Designing a nanobody against a Burkholderiales head-tail adaptor protein

This site on the head-tail adaptor protein from Burkholderiales poses a problem of mixed chemistry. Its strands offer greasy side chains bordered by charges, while a neighboring helix presents lysines beside an aromatic ring. A binder has to cover the nonpolar surface without stranding the polar groups. All structures and binding effects described here are computed, and none has been measured.

Target sequence: MRLYGTSKLAKFAEAHPSSRGPLATWQLEVEEATWSGPDAVRARYLTAVVEPIRVVFNIKDLYKIDVTTRFERGVLLVENVWAVTLAPALRRSANSAAMGSRA

Starting nanobody: QVQLQESGGGLVQPGGSLRLSCSASGSIDDDDRVGWYRQALGKQRELVANIVVDVFIDYIDSVKGRFTISRDNAKNMVYLQMNSLKPEDTAVYFCNAKLFESYGTPSDDDYWGQGTQVTVSS

Modelled complex:
Amino acid sequence: MRLYGTSKLAKFAEAHPSSRGPLATWQLEVEEATWSGPDAVRARYLTAVVEPIRVVFNIKDLYKIDVTTRFERGVLLVENVWAVTLAPALRRSANSAAMGSRA
Amino acid sequence: QVQLQESGGGLVQPGGSLRLSCSASGSIDDDDRVGWYRQALGKQRELVANIVVDVFIDYIDSVKGRFTISRDNAKNMVYLQMNSLKPEDTAVYFCNAKLFESYGTPSDDDYWGQGTQVTVSS
């Protein structure tokens, strides 16, 4: 696929050095892929949110990549990339169990 | 931080034309989505047109064939050429830019102008 918006990945990796490897791997895979439609993306990226002209990729449960897709033109656009924080309620529940044994 | 300023609004007869301009006070990358939204009295703000690199250009169906979005990256300008104007095009038109923020969330990326009034009246 032809991937646009890759300057956002470079800027994000500078701000989030741990993302550099995972984002580079994702970018290479997308650039080498020959996806004909949304189902091809779903089959490869089981945790992605896939819509007709949009995909939100989930990268190691740490990063999200929001992508506009035009499969008929063979092009994708990185719209945004951001870091995901753990849900406070889920983290609180795990800590509450552990805190009960430590306190 | 980018400030956006619209110009070119006004009163025009049905069938007339206007060209809206949006200037940015700072750097906008080719990869950043820029566009025009409008809000008619008592209605929600709606997308009119947007552009990202000269590859992704979208219009709402009601303006296709009548409106043309363009940008001049050297001048940090975005334009909306509005032809064959109709009373239903009457609204405040807002320039929007979605600027990438390395440390932000998607909701932190939106920048808006103050708007310019377009009135199409017979």

Residues are numbered sequentially along each chain, not by an antibody scheme. The nanobody's binding loops are CDR1, CDR2 and CDR3. Every mutation is in the nanobody, and each mutant is built from and compared with the current lead, which at first is the starting design.

1. D32 in CDR1 grazes target K8, and G104 in CDR3 grazes target W82. What happens with D32→Y and G104→Q? Result: Predicted binding is much weaker, and no reliable pose emerges. Added bulk or lost glycine flexibility could disturb the loops, but the two mutations cannot be judged separately.

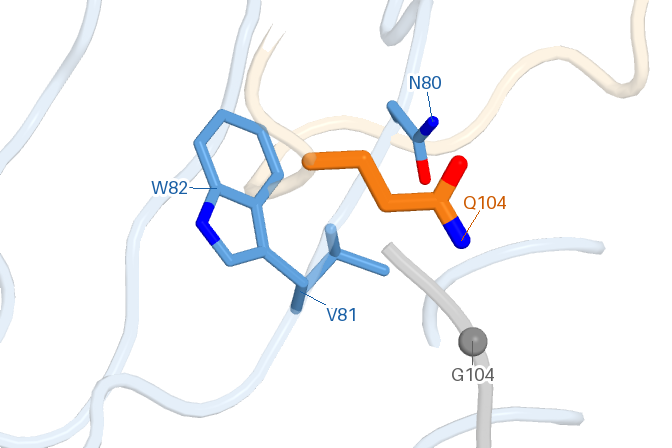
G104→Q on the earlier design's pose near target N80, V81 and W82, with the old side chain gray, the new one orange and target residues blue. Throughout, dashed lines are the polar contacts of just the one model drawn; the discussion ignores those that don't recur across predictions.

2. F56 in CDR2 lies against target Y4, T68, R70, V75, L76 and L77. How does F56→L fare? Result: It is disfavored by the calculation. Of that patch, leucine reaches only L77. It is still hydrophobic, but probably lacks the breadth of a flat aromatic ring.

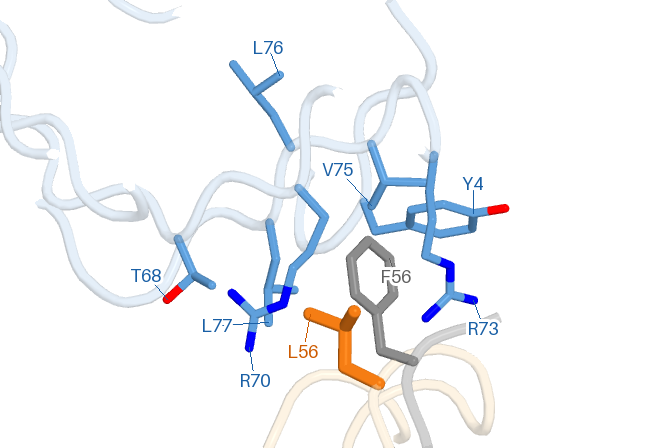
F56→L with target Y4, T68, R70, V75, L76 and L77.

3. V52 in CDR2 rests on target L77, and F100 in CDR3 on target K8, K11, F12 and V81. What follows from V52→A with F100→L? Result: The mutant underperforms badly in silico. The pose shifts, alanine hardly reaches L77, and leucine keeps only K8. Shrinking both side chains likely leaves too little nonpolar surface buried.

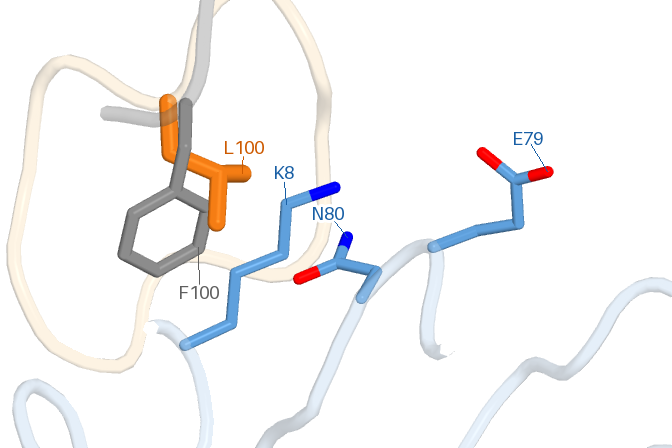
F100→L near target K8, E79 and N80, with the old binder laid onto the new pose.

4. V55 in CDR2 touches target Y4 and hydrogen-bonds through its backbone to target R73. What if V55→A joins F56→L, on the strand patch? Result: The pair is predicted to weaken binding. Alanine keeps valine's contacts in a shifted pose, while leucine covers only target V75 and L77. The missing ring may suffice to explain this, since F56→L also underperforms alone.

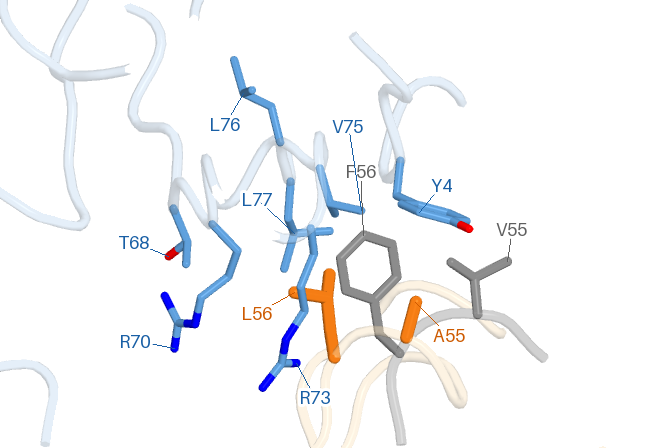
V55→A and F56→L with target Y4, R70, R73, V75 and L77.

5. D31 in CDR1 sits against target G5 and hydrogen-bonds to target S7 and, by a backbone bond, K8. What does D31→E do? Result: Predicted binding is essentially unchanged, so the current lead stays. Glutamate keeps these contacts and adds bonds to the target backbone at G5, T6 and S7. Either acid seems to suit the start of this helix, where backbone NH groups typically need partners.

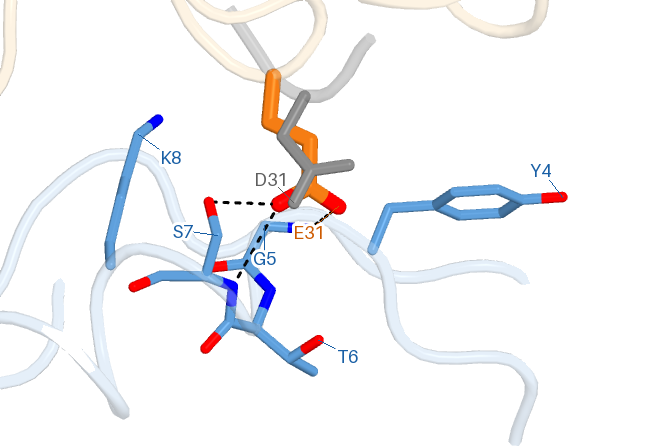
D31→E with target G5, T6, S7 and K8.

6. What about D31→L, a nonpolar side chain at that same spot by target G5, S7 and K8? Result: It is computed to be unfavorable. Leucine touches G5, but the hydrogen bonds vanish and the shifted pose loses the salt bridge from binder D29 to target K11. Nonpolar contact apparently cannot replace the polar network.

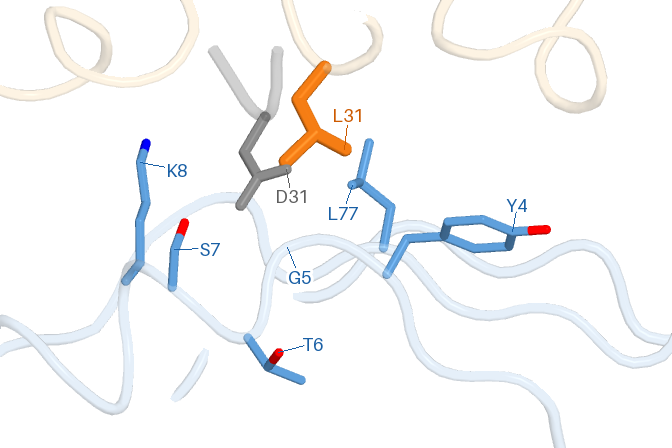
D31→L with target G5, T6, S7 and K8.

7. V55 contacts target Y4 and R73, and D109 in CDR3 hydrogen-bonds to target N80. How do V55→F and D109→Q compare? Result: Predicted binding is weaker. Phenylalanine still meets Y4 but loses the backbone bond to R73, and glutamine finds no lasting partner. Either loss could be responsible.

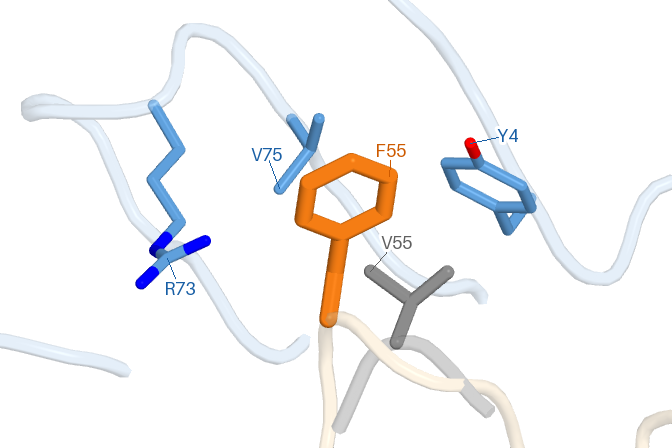
V55→F with target Y4, R73 and V75.

8. D31 meets target G5, S7 and K8, while Y103 in CDR3 leans on target A15 and H16. What comes of D31→S with Y103→W? Result: The calculation disfavors the pair. Serine keeps only the backbone bond to K8, tryptophan keeps only A15, and binder D29 loses its salt bridge to target K11. Removing the acid may contribute, though it is not isolated here.

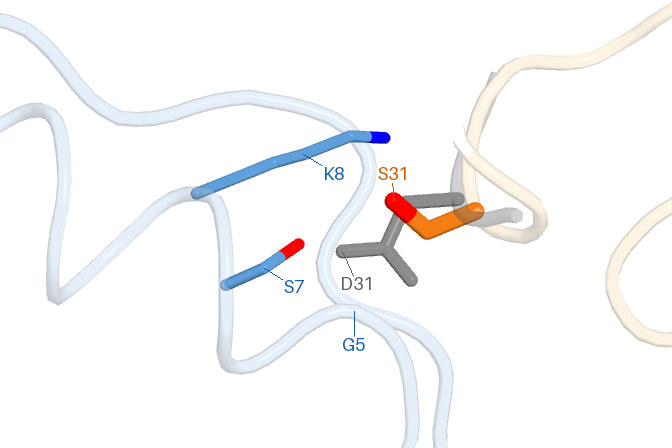
D31→S near target G5, S7 and K8, with the old binder laid onto the new pose.

9. Neither D108 nor D110 in CDR3 has a steady target contact. What is the effect of D108→L with D110→Y? Result: The mutant outperforms in silico and becomes the current lead. In a shifted pose, leucine lies against target N80, and binder T105 and P106 form backbone bonds to that residue. Tyrosine has no steady contact. Shedding unpaired charges may help the loop settle, but neither mutation can claim the credit alone.

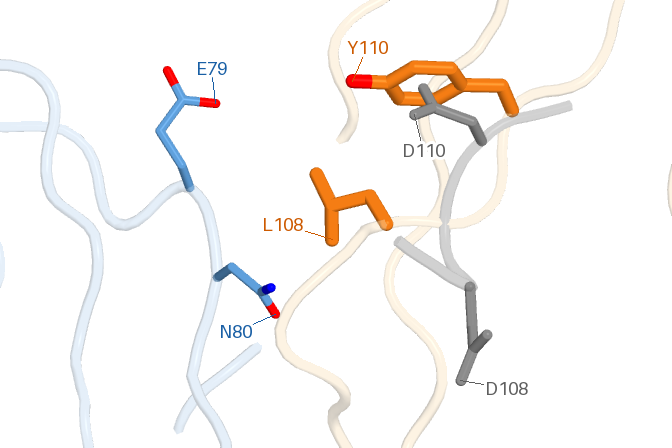
D108→L and D110→Y with target E79 and N80.

10. V55 now touches target Y4, R73 and V75, and F100 still meets target K8, K11, F12 and V81. What happens with V55→Y and F100→Y? Result: Together they are predicted to weaken binding. Y100 gains a hydrogen bond to the backbone of target V81, but Y55 loses the backbone bond to R73, and CDR3 loses its backbone bonds to target N80 as the pose moves. As in mutant 7, a ring at 55 may displace the CDR2 backbone.

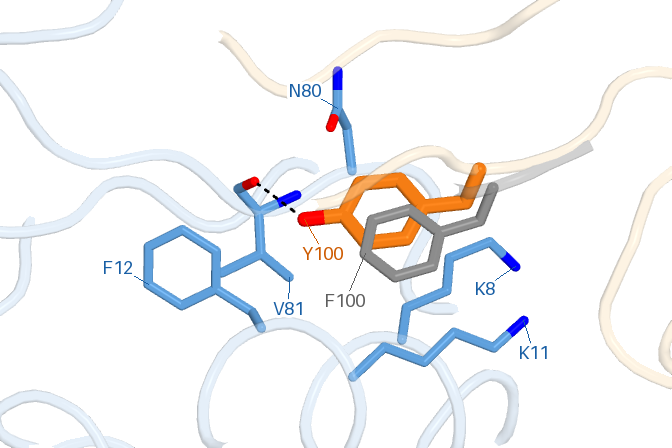
F100→Y near target K8, K11, F12, N80 and V81, with the old binder laid onto the new pose.

11. D31 bonds to target S7 and K8, and P106 in CDR3 contacts target N80 and W82. How do D31→Y and P106→V perform? Result: They underperform in silico. The pose shifts, though valine preserves proline's contacts. Tyrosine spreads over target Y4, G5 and L77 but gives up the bonds to S7, again suggesting that packing is a poor substitute there.

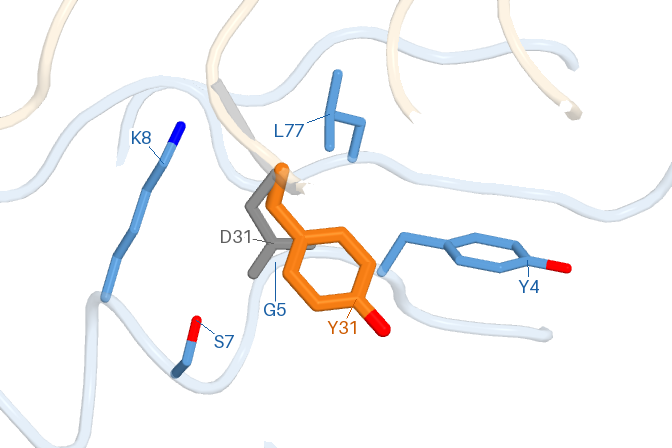
D31→Y near target Y4, G5, S7, K8 and L77, with the old binder laid onto the new pose.

12. V52 rests on target L77. What does the extra carbon of V52→L do? Result: Predicted binding is far weaker. Leucine still meets L77, but the pose moves, separating binder V53 from target Y4 and breaking the bond between binder V55 and target R73. The space probably fits valine closely.

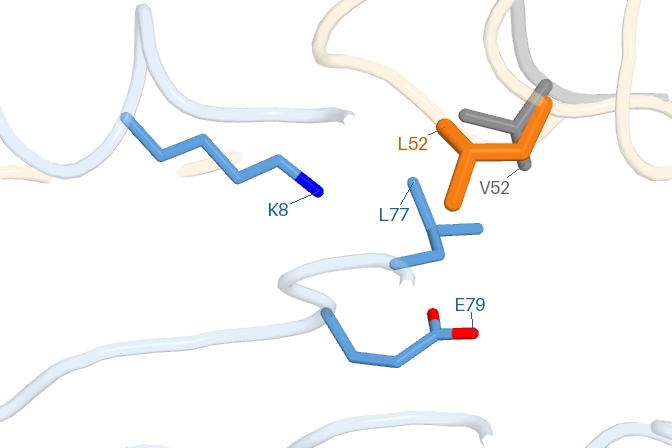
V52→L near target K8, L77 and E79, with the old binder laid onto the new pose.

13. V55 and F56 together cover the target patch that includes Y4, R70, V75 and L77. What follows from V55→T with F56→R? Result: The pair is strongly disfavored by the calculation, which finds no trustworthy pose. Polar groups on a greasy surface, including a positive charge near target R70, are a plausible cause.

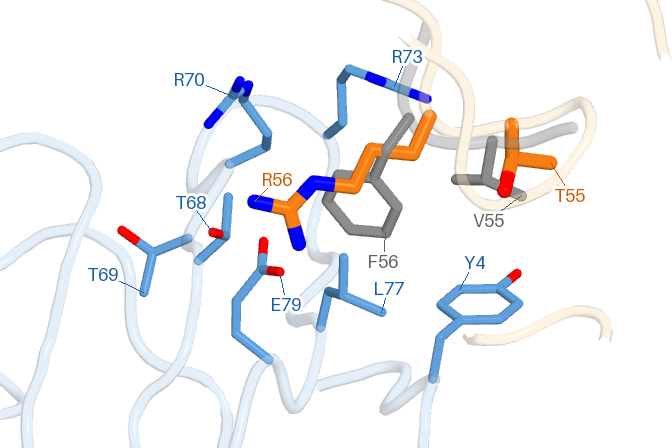
V55→T and F56→R on the earlier design's pose near target Y4, R70, R73 and L77.

14. F100 lies against target K8, K11, F12 and V81, and S107 in CDR3 brushes target N80. What about F100→Y with S107→G? Result: This is computed to be favorable and becomes the current lead. Tyrosine meets K8, K11, N80 and V81 and bonds to the V81 backbone, while glycine makes only glancing contact. The pose shifts, and binder T105, P106 and L108 lose their contacts with N80. Glycine may let the loop accommodate the new hydroxyl. Since mutant 10 also carries Y100, the partner mutation evidently matters.

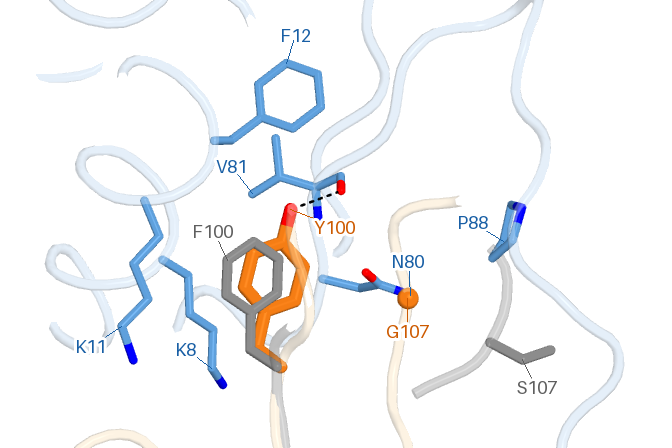
F100→Y and S107→G near target K8, K11, N80, V81 and P88, with the old binder laid onto the new pose.

15. N50 in CDR2 skims target R102 and A103, and T105 in CDR3 rests on target P88. How do N50→L and T105→S fare? Result: Predicted binding is much weaker. Leucine settles against target A103, while serine leaves P88 and only brushes target A89 and R91. These small contact changes do not explain so large a drop.

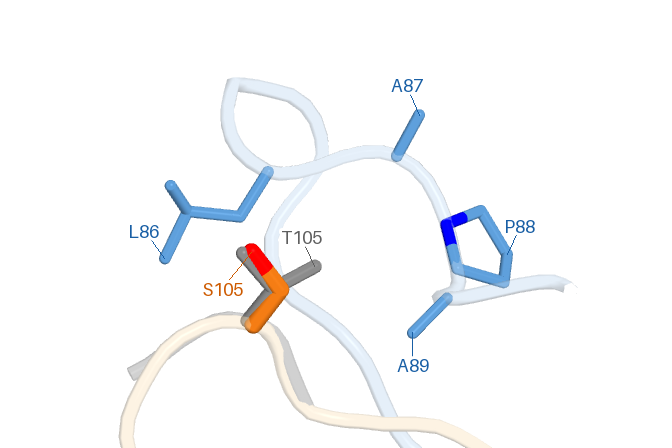
T105→S with target L86, A87, P88 and A89.

16. S102 in CDR3 touches target K11 and forms hydrogen bonds with the K11 backbone and with target H16. What does S102→A do? Result: It is predicted to strengthen binding and is carried into the current lead. Alanine keeps the packing on K11 without those bonds, and binder Y103 gains a hydrogen bond to target E14. Serine's bonds may not have repaid the cost of taking its hydroxyl out of water.

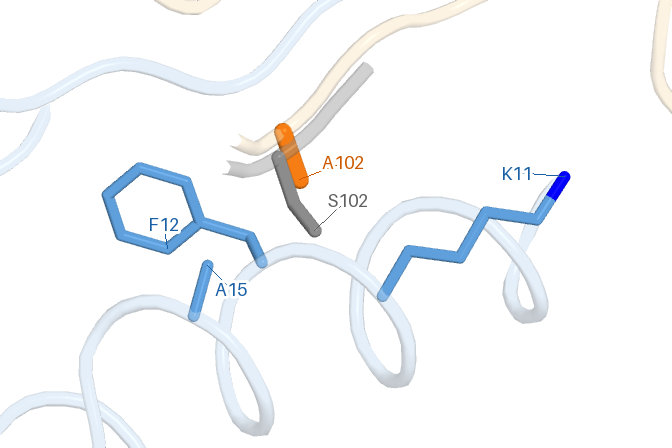
S102→A with target K11, F12 and A15.

17. G107 only grazes target N80. What is the effect of G107→E? Result: The mutant underperforms in silico. Glutamate finds no stable partner, and binder P106 loses contact with target L86. A long, charged side chain may hinder the loop's shape while offering nothing in return.

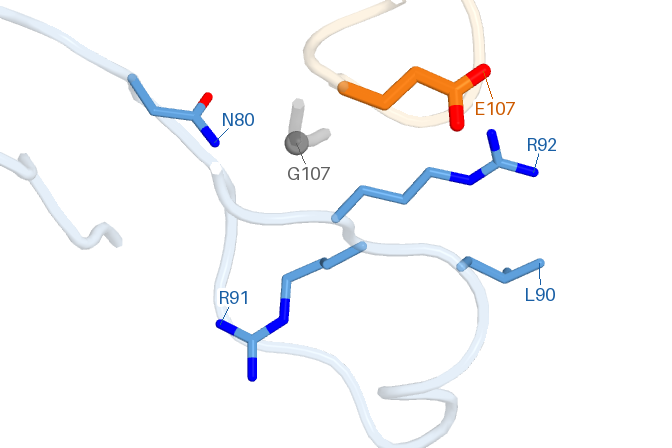
G107→E with target N80, L90, R91 and R92.

18. V52 sits on target L77, and E101 in CDR3 brushes target R91. What comes of V52→I with E101→W? Result: The pair is computed to be highly unfavorable. Isoleucine keeps L77, tryptophan lies against R91, and CDR3 gains backbone bonds to target A89 and R91, so the contacts do not explain the loss. Crowding at 52 would agree with mutant 12, but E101→W may also contribute.

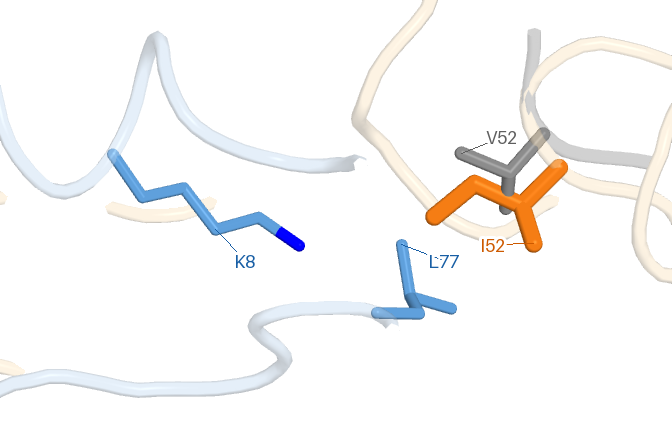
V52→I with target K8 and L77.

19. P106 nestles against target F12, W82 and L86. How does P106→I compare? Result: Predicted binding is weaker. Isoleucine keeps those partners and adds a backbone bond to target A89, but the pose shifts and binder Y103 loses its bond to target E14. Proline's rigidity probably helps hold CDR3 in shape.

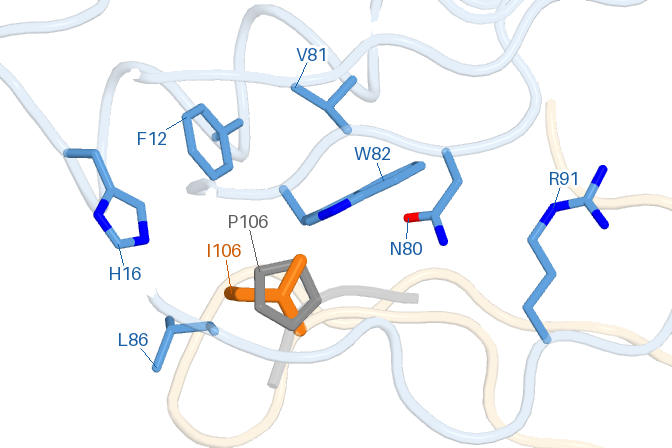
P106→I with target F12, W82 and L86.

The best design overall is mutant 16, which carries F100→Y, S102→A, S107→G, D108→L and D110→Y. Its modelled interface is confident, and its predicted binding is far stronger than that of the starting design.

Final nanobody: QVQLQESGGGLVQPGGSLRLSCSASGSIDDDDRVGWYRQALGKQRELVANIVVDVFIDYIDSVKGRFTISRDNAKNMVYLQMNSLKPEDTAVYFCNAKLYEAYGTPGLDYYWGQGTQVTVSS

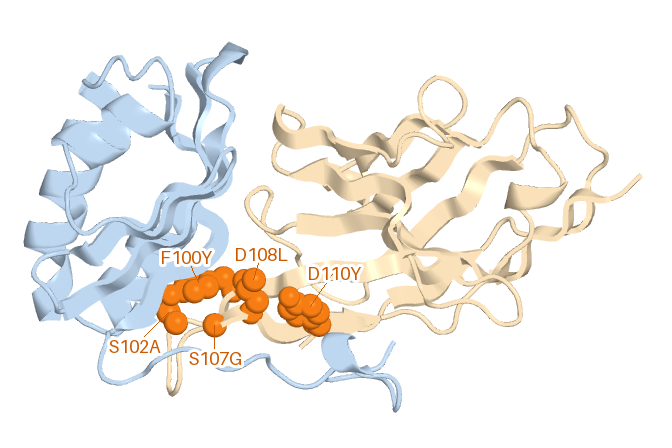
The final complex, with the target pale blue, the binder pale orange and side chains that differ from the start as orange spheres.

On the target's strands, the predictions favor a broad aromatic ring at binder position 56 and valine at 52, both against target L77. A compact residue at 55 keeps the backbone bond to target R73. At the start of the helix, they favor aspartate or glutamate at binder position 31. Around these contacts, the final model pairs binder D29, R33, D58 and D109 with target K11, E79, R70 and R91, respectively.

In the binder's CDR3, the predictions favor an aromatic residue at 100, alanine at 102 against target K11, and proline at 106 against target F12, W82 and L86. Tyrosine at 100 is favored in combination with glycine at 107, and leucine at 108 in combination with tyrosine at 110.

The calculations argue against a smaller or charged residue at binder position 56, extra bulk at 52, a nonpolar residue at 31 and glutamate at 107. Rings at 55 also look doubtful, although they appear only in paired mutations. Throughout, a new contact is not enough to improve predicted binding, and it has to be weighed against what the rest of the interface gives up.